Biochemist: The target is a RelE family toxin from a type II toxin-antitoxin system of Nocardiaceae: MTPNRYSVTFTSSAKRDLKKIAKHDRKLATDLLDFAENLGGNPRPHGCTKLTDREGYRVRFGDFRILYLVLDKEVEVHVFRVGDRKEVY

The starting antibody Fv, numbered sequentially along each chain, is: VH: EVKLEESGGGLVQPGGSMKLSCAASGFPFSQHRMNWVRQSPEKGLEWVAEILPKLLGSAIYYAESVKERFTILRDDSKSSVYLQMNSLRAEDTGIYYCSRKAVVLSGGGYLFMGVWGAGTTVTVSS VL: DIQMTQSPTSLSASVGETVTITCRTSENINNKLTWYQQKQGKSPQVLVYNANNLADGVPSRFSGSGSGTQYSLKINSLQPEDFGTYYCQHYYGPLYTFGGGTKLEIK

Folding the sequences together gives this model.
Amino acid sequence: MTPNRYSVTFTSSAKRDLKKIAKHDRKLATDLLDFAENLGGNPRPHGCTKLTDREGYRVRFGDFRILYLVLDKEVEVHVFRVGDRKEVY
Amino acid sequence: EVKLEESGGGLVQPGGSMKLSCAASGFPFSQHRMNWVRQSPEKGLEWVAEILPKLLGSAIYYAESVKERFTILRDDSKSSVYLQMNSLRAEDTGIYYCSRKAVVLSGGGYLFMGVWGAGTTVTVSS
Amino acid sequence: DIQMTQSPTSLSASVGETVTITCRTSENINNKLTWYQQKQGKSPQVLVYNANNLADGVPSRFSGSGSGTQYSLKINSLQPEDFGTYYCQHYYGPLYTFGGGTKLEIK
């Protein structure tokens, strides 16, 4: 069976990141959540960057970055960090 | 396929009440914000309300013209969003759409109201 | 609330002409502006997002421009399917506002 969409999950760390952002800007946090969920339909979009110092990928949303793993055998995307580019360095 | 289907419109007298429904399918509804937008010949498109995902606190926003008269609600188990309208006025007459933001992944990501239902008509008239 | 002034309110043009629709805002919205097209009896469809990005499937004869408090939608070489109503909308801040609309009619 050919999968049509990867399952997107968020690690405990990524959930904490989103909740911290939401304390100051709930709509931005929701925008980041919406954007990350759509990685399930295209886990390696144009503009994604493979990380150099660790396994995974990075995509941009404005000044923010979403860091994630793509598990092709499991058909899963695991988001492990979300933050301002200064904070996810 | 992402779909939104509104229902519950009809004729209502001024001062009356009506509840609109929007059934969603084709996406993980509980993780998305949802909106109501209405349209009349006199005002064109007018945003009405937004409700954010439960994970992020389910914050709710209203246009000033409907604040304290309208209530937006969501039921994630039914993939549905609702608009309870009370104390209806003639100026509330219009077509009511539910909408969801679409996401552009390439180019750094952008969001806009890109998914709309076909709308349901509300007529407030004596 | 951020005020949106869209002009003109209506516009008549012939197939093949080029038209421009303008949206002005009461304060800087940092390009958080979307242009929608609505054909009679249909729901709105996005044309341009973030002021100048063309949505997927939208013909290249459409373009958006502007910054700060003034934004424009340009339609080159009008086609019969371009007639309808156009709206700008900002999404800067917690509330959203639509412009009043521009009805584009065939001359």

Structural biologist: However plausible they seem, all the structures and binding effects here are computed rather than measured.

Biochemist: The first step combines heavy Gly109→Asp and light Tyr96→Ile. Is predicted binding better, worse or the same as at the start?

Structural biologist: Far worse. Heavy Gly109, in CDR-H3, grazes target Phe35, Arg60 and Phe61, while light Tyr96, in CDR-L3, hydrogen-bonds to target Lys27. The variant has no reliable pose. Aspartate may crowd the aromatic rings and isoleucine cannot make that bond, but the effects are inseparable.

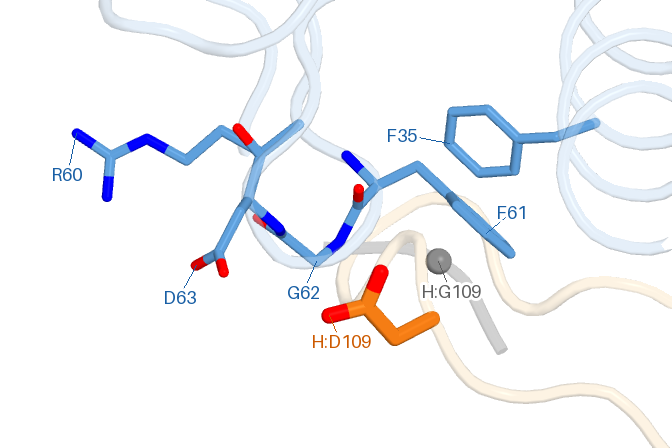
Heavy Gly109→Asp overlaid on the earlier pose near target Phe35, Arg60 and Phe61, with the old residue gray, the new orange and the target's blue. These views use one predicted model apiece and draw its polar contacts as dashes; only those that persist from model to model count as bonds in the text.

Biochemist: Is heavy Arg33→Asn an upgrade?

Structural biologist: No, a large predicted downgrade. This CDR-H1 arginine rests against target Thr30 and forms a salt bridge with Asp31, despite the like charge of nearby Lys27. With asparagine, the placement becomes uncertain, probably because a short, neutral side chain cannot replace the bridge.

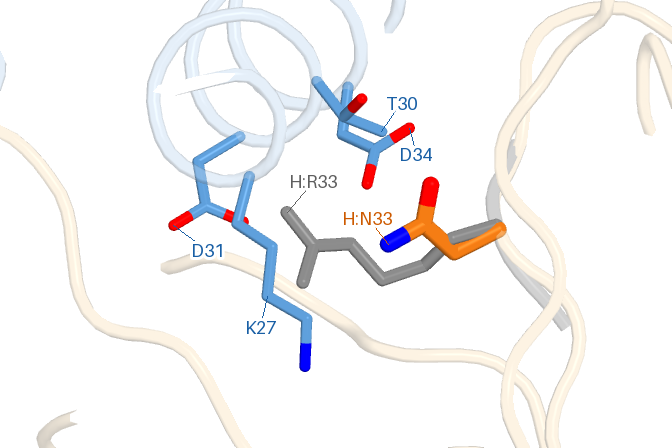
Heavy Arg33→Asn overlaid on the earlier pose near target Lys27, Thr30 and Asp31.

Biochemist: Good or bad for binding: heavy Gly108→Asn?

Structural biologist: Very bad, by prediction. This CDR-H3 glycine skims target Arg60, Phe61 and Gly62, and asparagine yields no convincing complex. The loop may need glycine's small size or backbone freedom to lie so close.

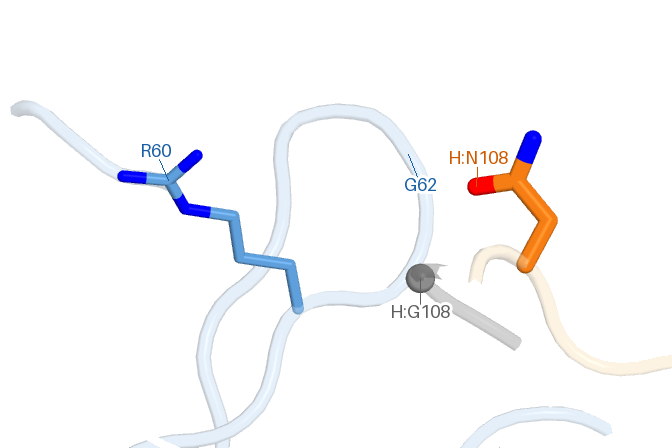
Heavy Gly108→Asn with target Arg60 and Gly62.

Biochemist: How should light Gly93→Tyr affect complex formation?

Structural biologist: It is predicted to disfavour it. This CDR-L3 glycine has no persistent contact with the target, yet tyrosine leaves the pose in doubt. The contacts don't explain that, though a change in loop shape could.

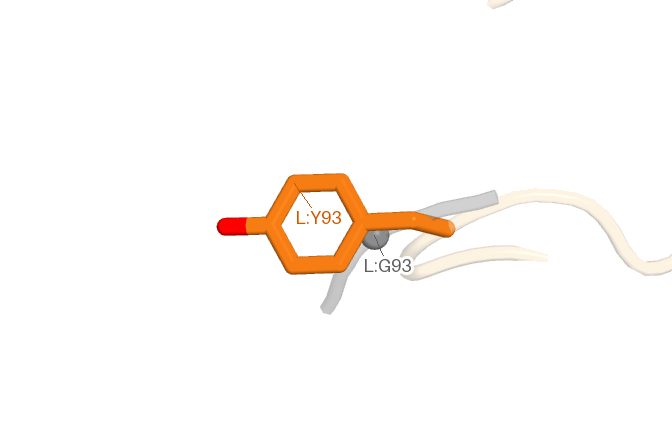
Light Gly93→Tyr, with no target residue close enough to draw.

Biochemist: Is heavy Arg33→His better, worse or the same as the best design so far, still our starting one?

Structural biologist: Far worse in the prediction, with no dependable pose. Histidine is shorter than arginine and mostly uncharged at neutral pH, so it is probably a poor partner for target Asp31.

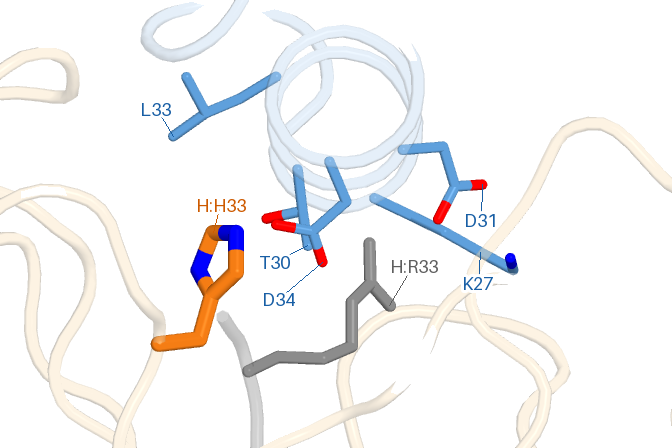
Heavy Arg33→His with target Lys27, Thr30, Asp31 and Asp34.

Biochemist: Is heavy Leu56→Thr with light Pro94→Phe an upgrade?

Structural biologist: No, a predicted downgrade. Heavy Leu56, in CDR-H2, nestles among target Leu18, Ala29, Thr30 and Leu33, and the backbone of light Pro94, in CDR-L3, hydrogen-bonds to target Lys27. The variant cannot be placed confidently. Threonine may fill that largely hydrophobic patch poorly, or removing proline may shift the bonding backbone.

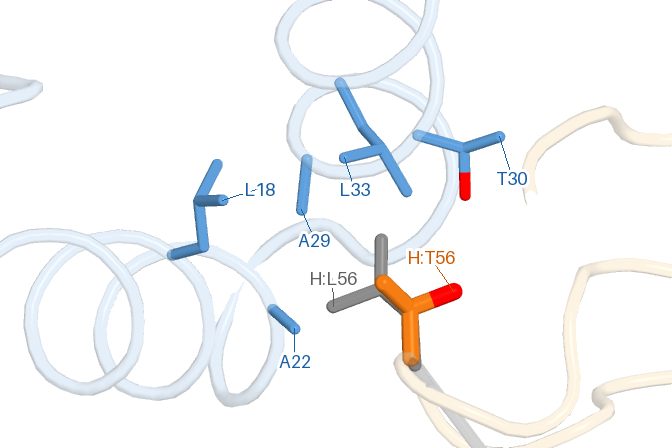
Heavy Leu56→Thr overlaid on the earlier pose near target Leu18, Ala29, Thr30 and Leu33.

Biochemist: Good or bad: heavy Gly108→Asn together with light Tyr96→Pro?

Structural biologist: Predicted to be very bad, with no settled pose. Proline lacks the hydroxyl that light Tyr96 offers target Lys27. But the asparagine is already very harmful alone, so we learn little about the proline.

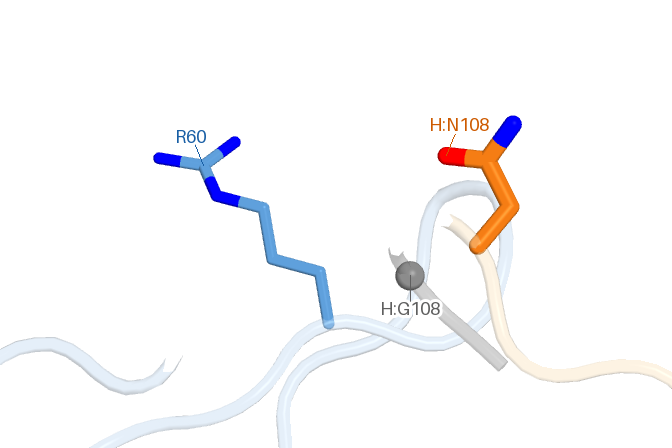
Heavy Gly108→Asn with target Arg60.

Biochemist: What do heavy Glu50→Thr and heavy Gly109→Tyr do to complex formation?

Structural biologist: They are predicted to disfavour it. Heavy Glu50, in CDR-H2, makes a salt bridge with target Lys27, which neutral threonine cannot do. Tyrosine adds a large ring where glycine just brushes target Phe35, Arg60 and Phe61. Either might explain why no trustworthy pose emerges.

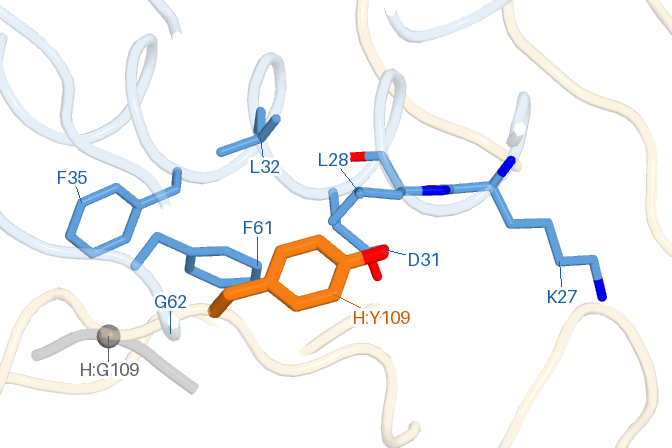
Heavy Gly109→Tyr overlaid on the earlier pose near target Asp31, Phe35 and Phe61.

Biochemist: Is heavy Leu56→Ile with heavy Leu105→Met better, worse or the same?

Structural biologist: Better, by prediction, and both carry forward. Heavy Ile56 keeps target Ala29, Thr30 and Leu33, trading Leu18 for Arg26. In CDR-H3, heavy Met105 keeps target Phe35 and Asn38, trading Pro45 for Leu39. Both positions stay hydrophobic, and the new shapes may fit the helical surface more closely, though neither can be credited alone.

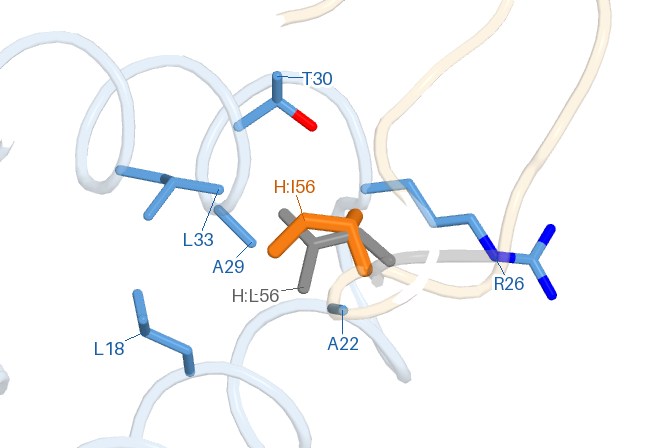
Heavy Leu56→Ile with target Leu18, Arg26, Ala29, Thr30 and Leu33.

Biochemist: Is adding heavy Met34→Ile and heavy Pro53→Lys an upgrade?

Structural biologist: No, a predicted downgrade. Heavy position 34, in CDR-H1, has no lasting target contact either way. In CDR-H2, proline lies against target Thr30 and Leu33, whereas lysine forms salt bridges with Asp31 and Asp34. The pose shifts: heavy Leu55 loses target Lys15, heavy Ile56 loses target Arg26, and heavy Arg33 leaves the like charge of target Lys27. The new bridges apparently don't repay the lost packing, although the isoleucine may contribute.

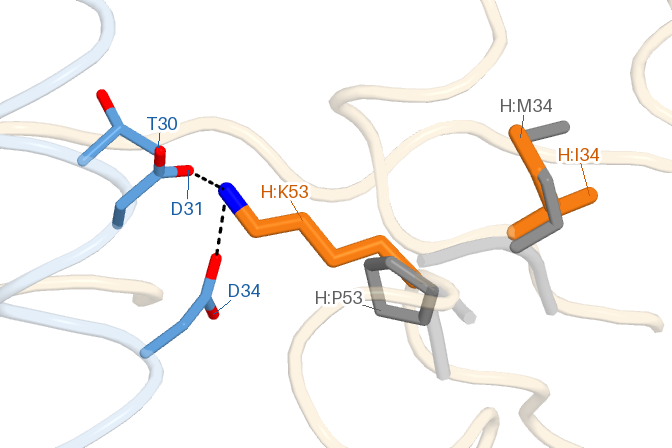
Heavy Pro53→Lys and Met34→Ile near target Thr30, Asp31 and Asp34, with the old binder overlaid on the new pose.

Biochemist: Good or bad: heavy Leu52→Tyr?

Structural biologist: Very bad, according to the prediction. This CDR-H2 leucine sits against target Arg26 and Thr30, and with tyrosine the pose is unresolved. A long, rigid ring may not fit against that helix.

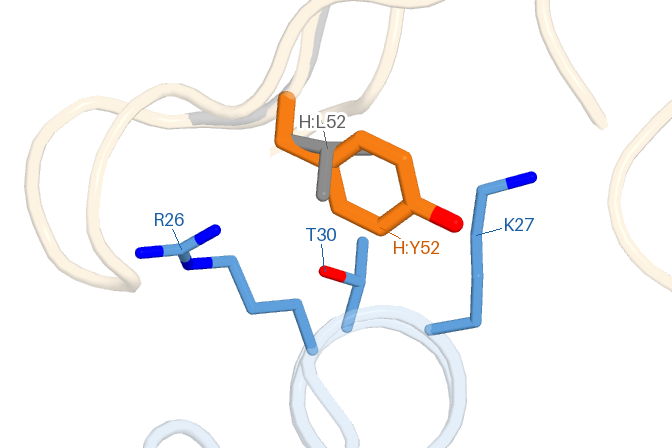
Heavy Leu52→Tyr overlaid on the earlier pose near target Arg26, Lys27 and Thr30.

Biochemist: How do heavy Gln31→Tyr and heavy Leu111→Phe affect complex formation?

Structural biologist: They are predicted to favour it, and both join the best design so far. Heavy Tyr31, in CDR-H1, keeps glutamine's contact with target Glu37 and adds Phe10 and Leu33. Heavy Phe111, in CDR-H3, meets the same target Asp31, Asp34 and Phe61 as leucine. The rings plausibly bury more surface, though their shares are unknown.

Elsewhere, target Glu37 gains a contact from heavy Pro28 and a hydrogen bond from heavy His32, and heavy Arg33 is no longer close to target Lys27. Against that, heavy Leu52 loses target Thr30, and heavy Gly108 loses a backbone hydrogen bond with target Gly62.

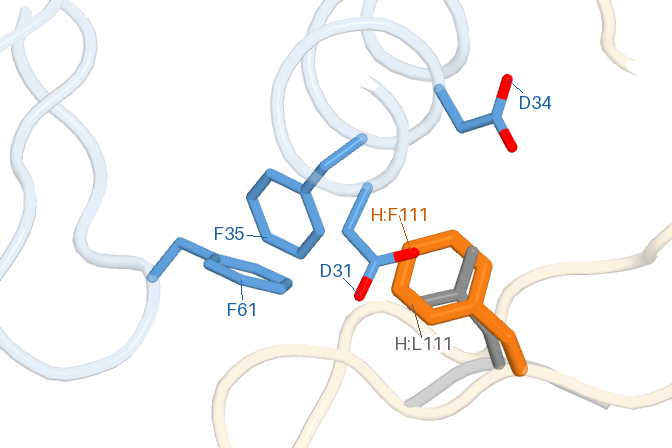
Heavy Leu111→Phe with target Asp31, Asp34, Phe35 and Phe61.

Biochemist: Is heavy Arg33→Tyr better, worse or the same as that design?

Structural biologist: Predicted to be far worse. The arginine now bridges both target Asp31 and Asp34 while touching Thr30, and tyrosine gives no credible pose. Asparagine, histidine and tyrosine differ widely in size, which suggests that what they all lack is arginine's far-reaching positive charge.

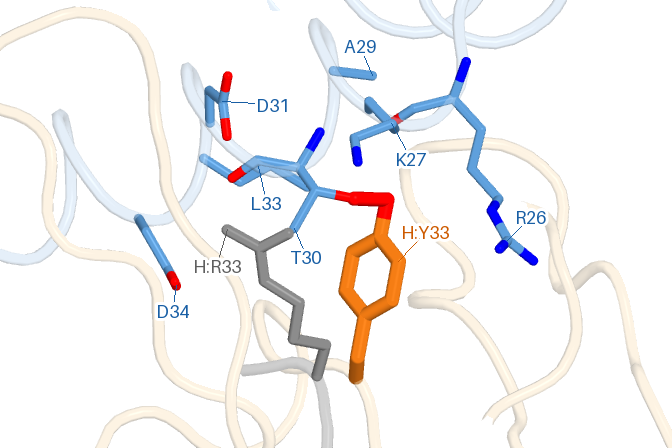
Heavy Arg33→Tyr with target Thr30, Asp31 and Asp34.

Biochemist: Is heavy Leu55→Val with heavy Gly109→Asn an upgrade?

Structural biologist: No, a large predicted downgrade, with the placement unclear. Heavy Leu55, in CDR-H2, reaches target Lys15 and Leu33, and valine may fall short. Asparagine may crowd target Phe35 and Phe61, which glycine only grazes. Every replacement of heavy Gly109 fares poorly, but always alongside another substitution.

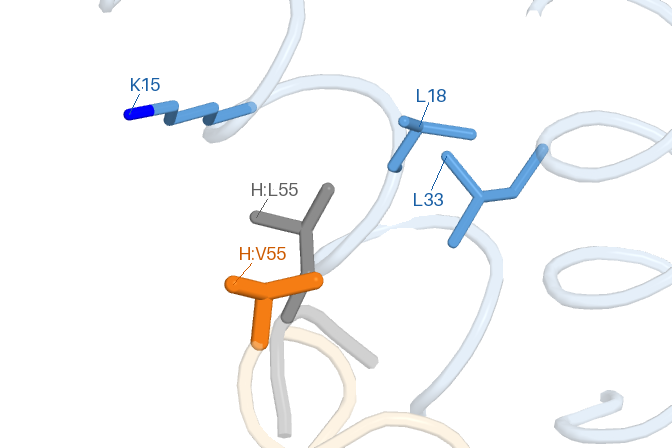
Heavy Leu55→Val overlaid on the earlier pose near target Lys15, Leu18 and Leu33.

Biochemist: Good or bad: heavy Ile56→Glu with heavy Gly108→Phe?

Structural biologist: Very bad in the prediction, and no firm pose appears. Glutamate would put a charge where isoleucine covers target Ala29, Thr30 and Leu33. Phenylalanine would add bulk where glycine skims target Phe35, Arg60, Phe61 and Gly62. Either could be responsible.

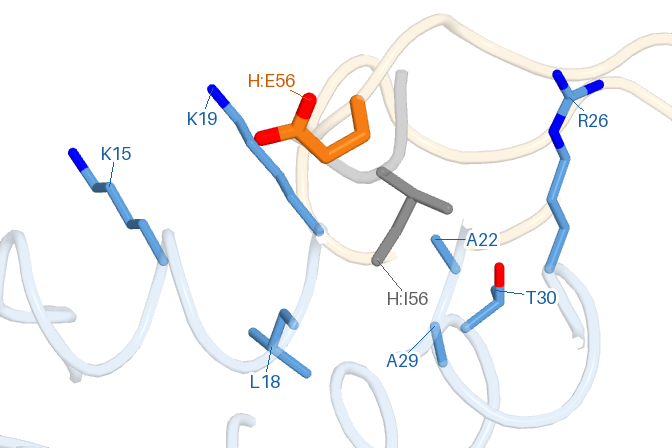
Heavy Ile56→Glu overlaid on the earlier pose near target Leu18, Ala22, Ala29 and Thr30.

Biochemist: What do heavy Leu52→Phe and light Tyr96→Leu do to complex formation?

Structural biologist: They are predicted to disfavour it strongly, leaving the pose undetermined. Heavy Leu52 touches target Arg26, and phenylalanine may fit as poorly as tyrosine seems to. However, leucine at light 96 also cannot hydrogen-bond to target Lys27, so the cause is ambiguous.

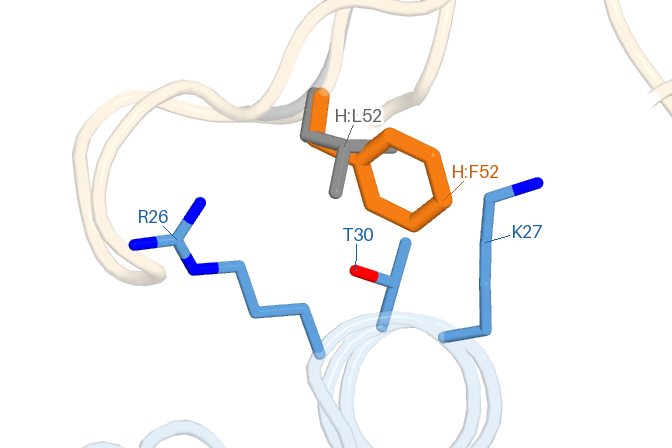
Heavy Leu52→Phe overlaid on the earlier pose near target Arg26, Lys27 and Thr30.

Biochemist: Is heavy Pro28→Ala better, worse or the same?

Structural biologist: Predicted to be better, so it stays. Both residues touch target Glu37 from CDR-H1, while heavy Leu55 gains a contact with target Lys19. The local contacts don't explain the improvement; perhaps removing proline lets the loop relax.

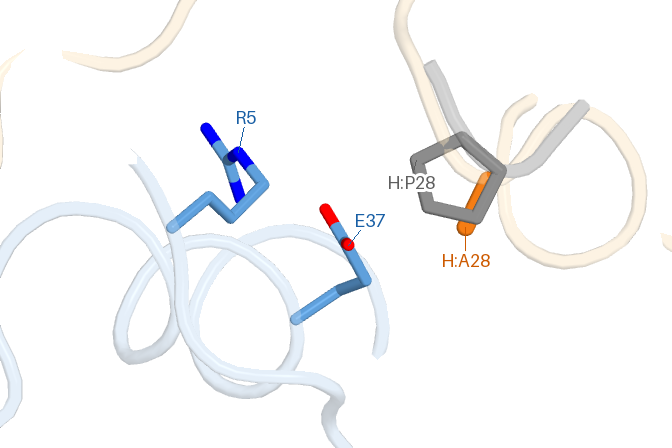
Heavy Pro28→Ala with target Arg5 and Glu37.

Biochemist: Which design is best overall?

Structural biologist: The one carrying heavy Pro28→Ala, Gln31→Tyr, Leu56→Ile, Leu105→Met and Leu111→Phe, with the light chain unchanged. It has a confident modelled interface and is predicted to bind far better than the start: VH: EVKLEESGGGLVQPGGSMKLSCAASGFAFSYHRMNWVRQSPEKGLEWVAEILPKLIGSAIYYAESVKERFTILRDDSKSSVYLQMNSLRAEDTGIYYCSRKAVVMSGGGYFFMGVWGAGTTVTVSS VL: DIQMTQSPTSLSASVGETVTITCRTSENINNKLTWYQQKQGKSPQVLVYNANNLADGVPSRFSGSGSGTQYSLKINSLQPEDFGTYYCQHYYGPLYTFGGGTKLEIK

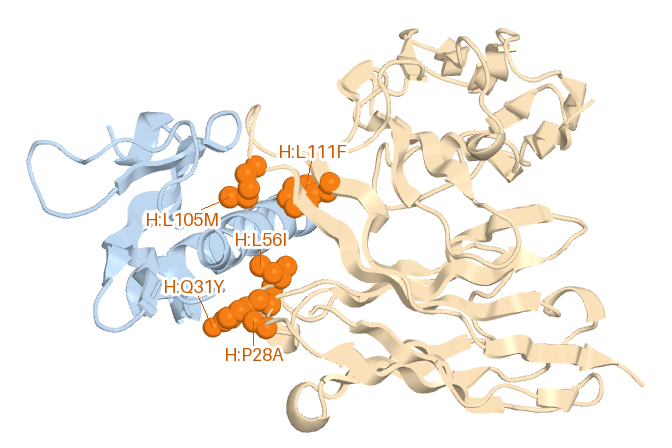
The whole final complex, with the target pale blue, the binder pale orange and side chains that differ from the start as orange spheres.

Biochemist: So what does this target want from a binder?

Structural biologist: The predictions favour matched charges along its helical face, most clearly arginine at heavy 33 for target Asp31 and Asp34. Target Lys27 is met by heavy Glu50, heavy Tyr61 and the backbone at light Pro94. Light Tyr96 is worth keeping too, though it is never changed alone and its hydrogen bond is absent from the final model.

Around those charges, they favour nonpolar packing. Heavy Leu52, Pro53, Leu55 and Ile56 cover the target's surface from Lys15 to Leu33, and heavy Met105 meets target Phe35 and Leu39. Aromatic rings suit heavy 31, beside target Phe10 and Leu33, and heavy 111, beside target Phe61, at least as a pair. Heavy Ala28 and His32 attend to target Glu37.

They argue against replacing heavy Arg33, putting a ring at heavy 52, or adding bulk at heavy Gly108 or light Gly93. Less certainly, since these come from paired substitutions, avoid side chains at heavy 109, polar residues at heavy 56, and new salt bridges that cost existing packing.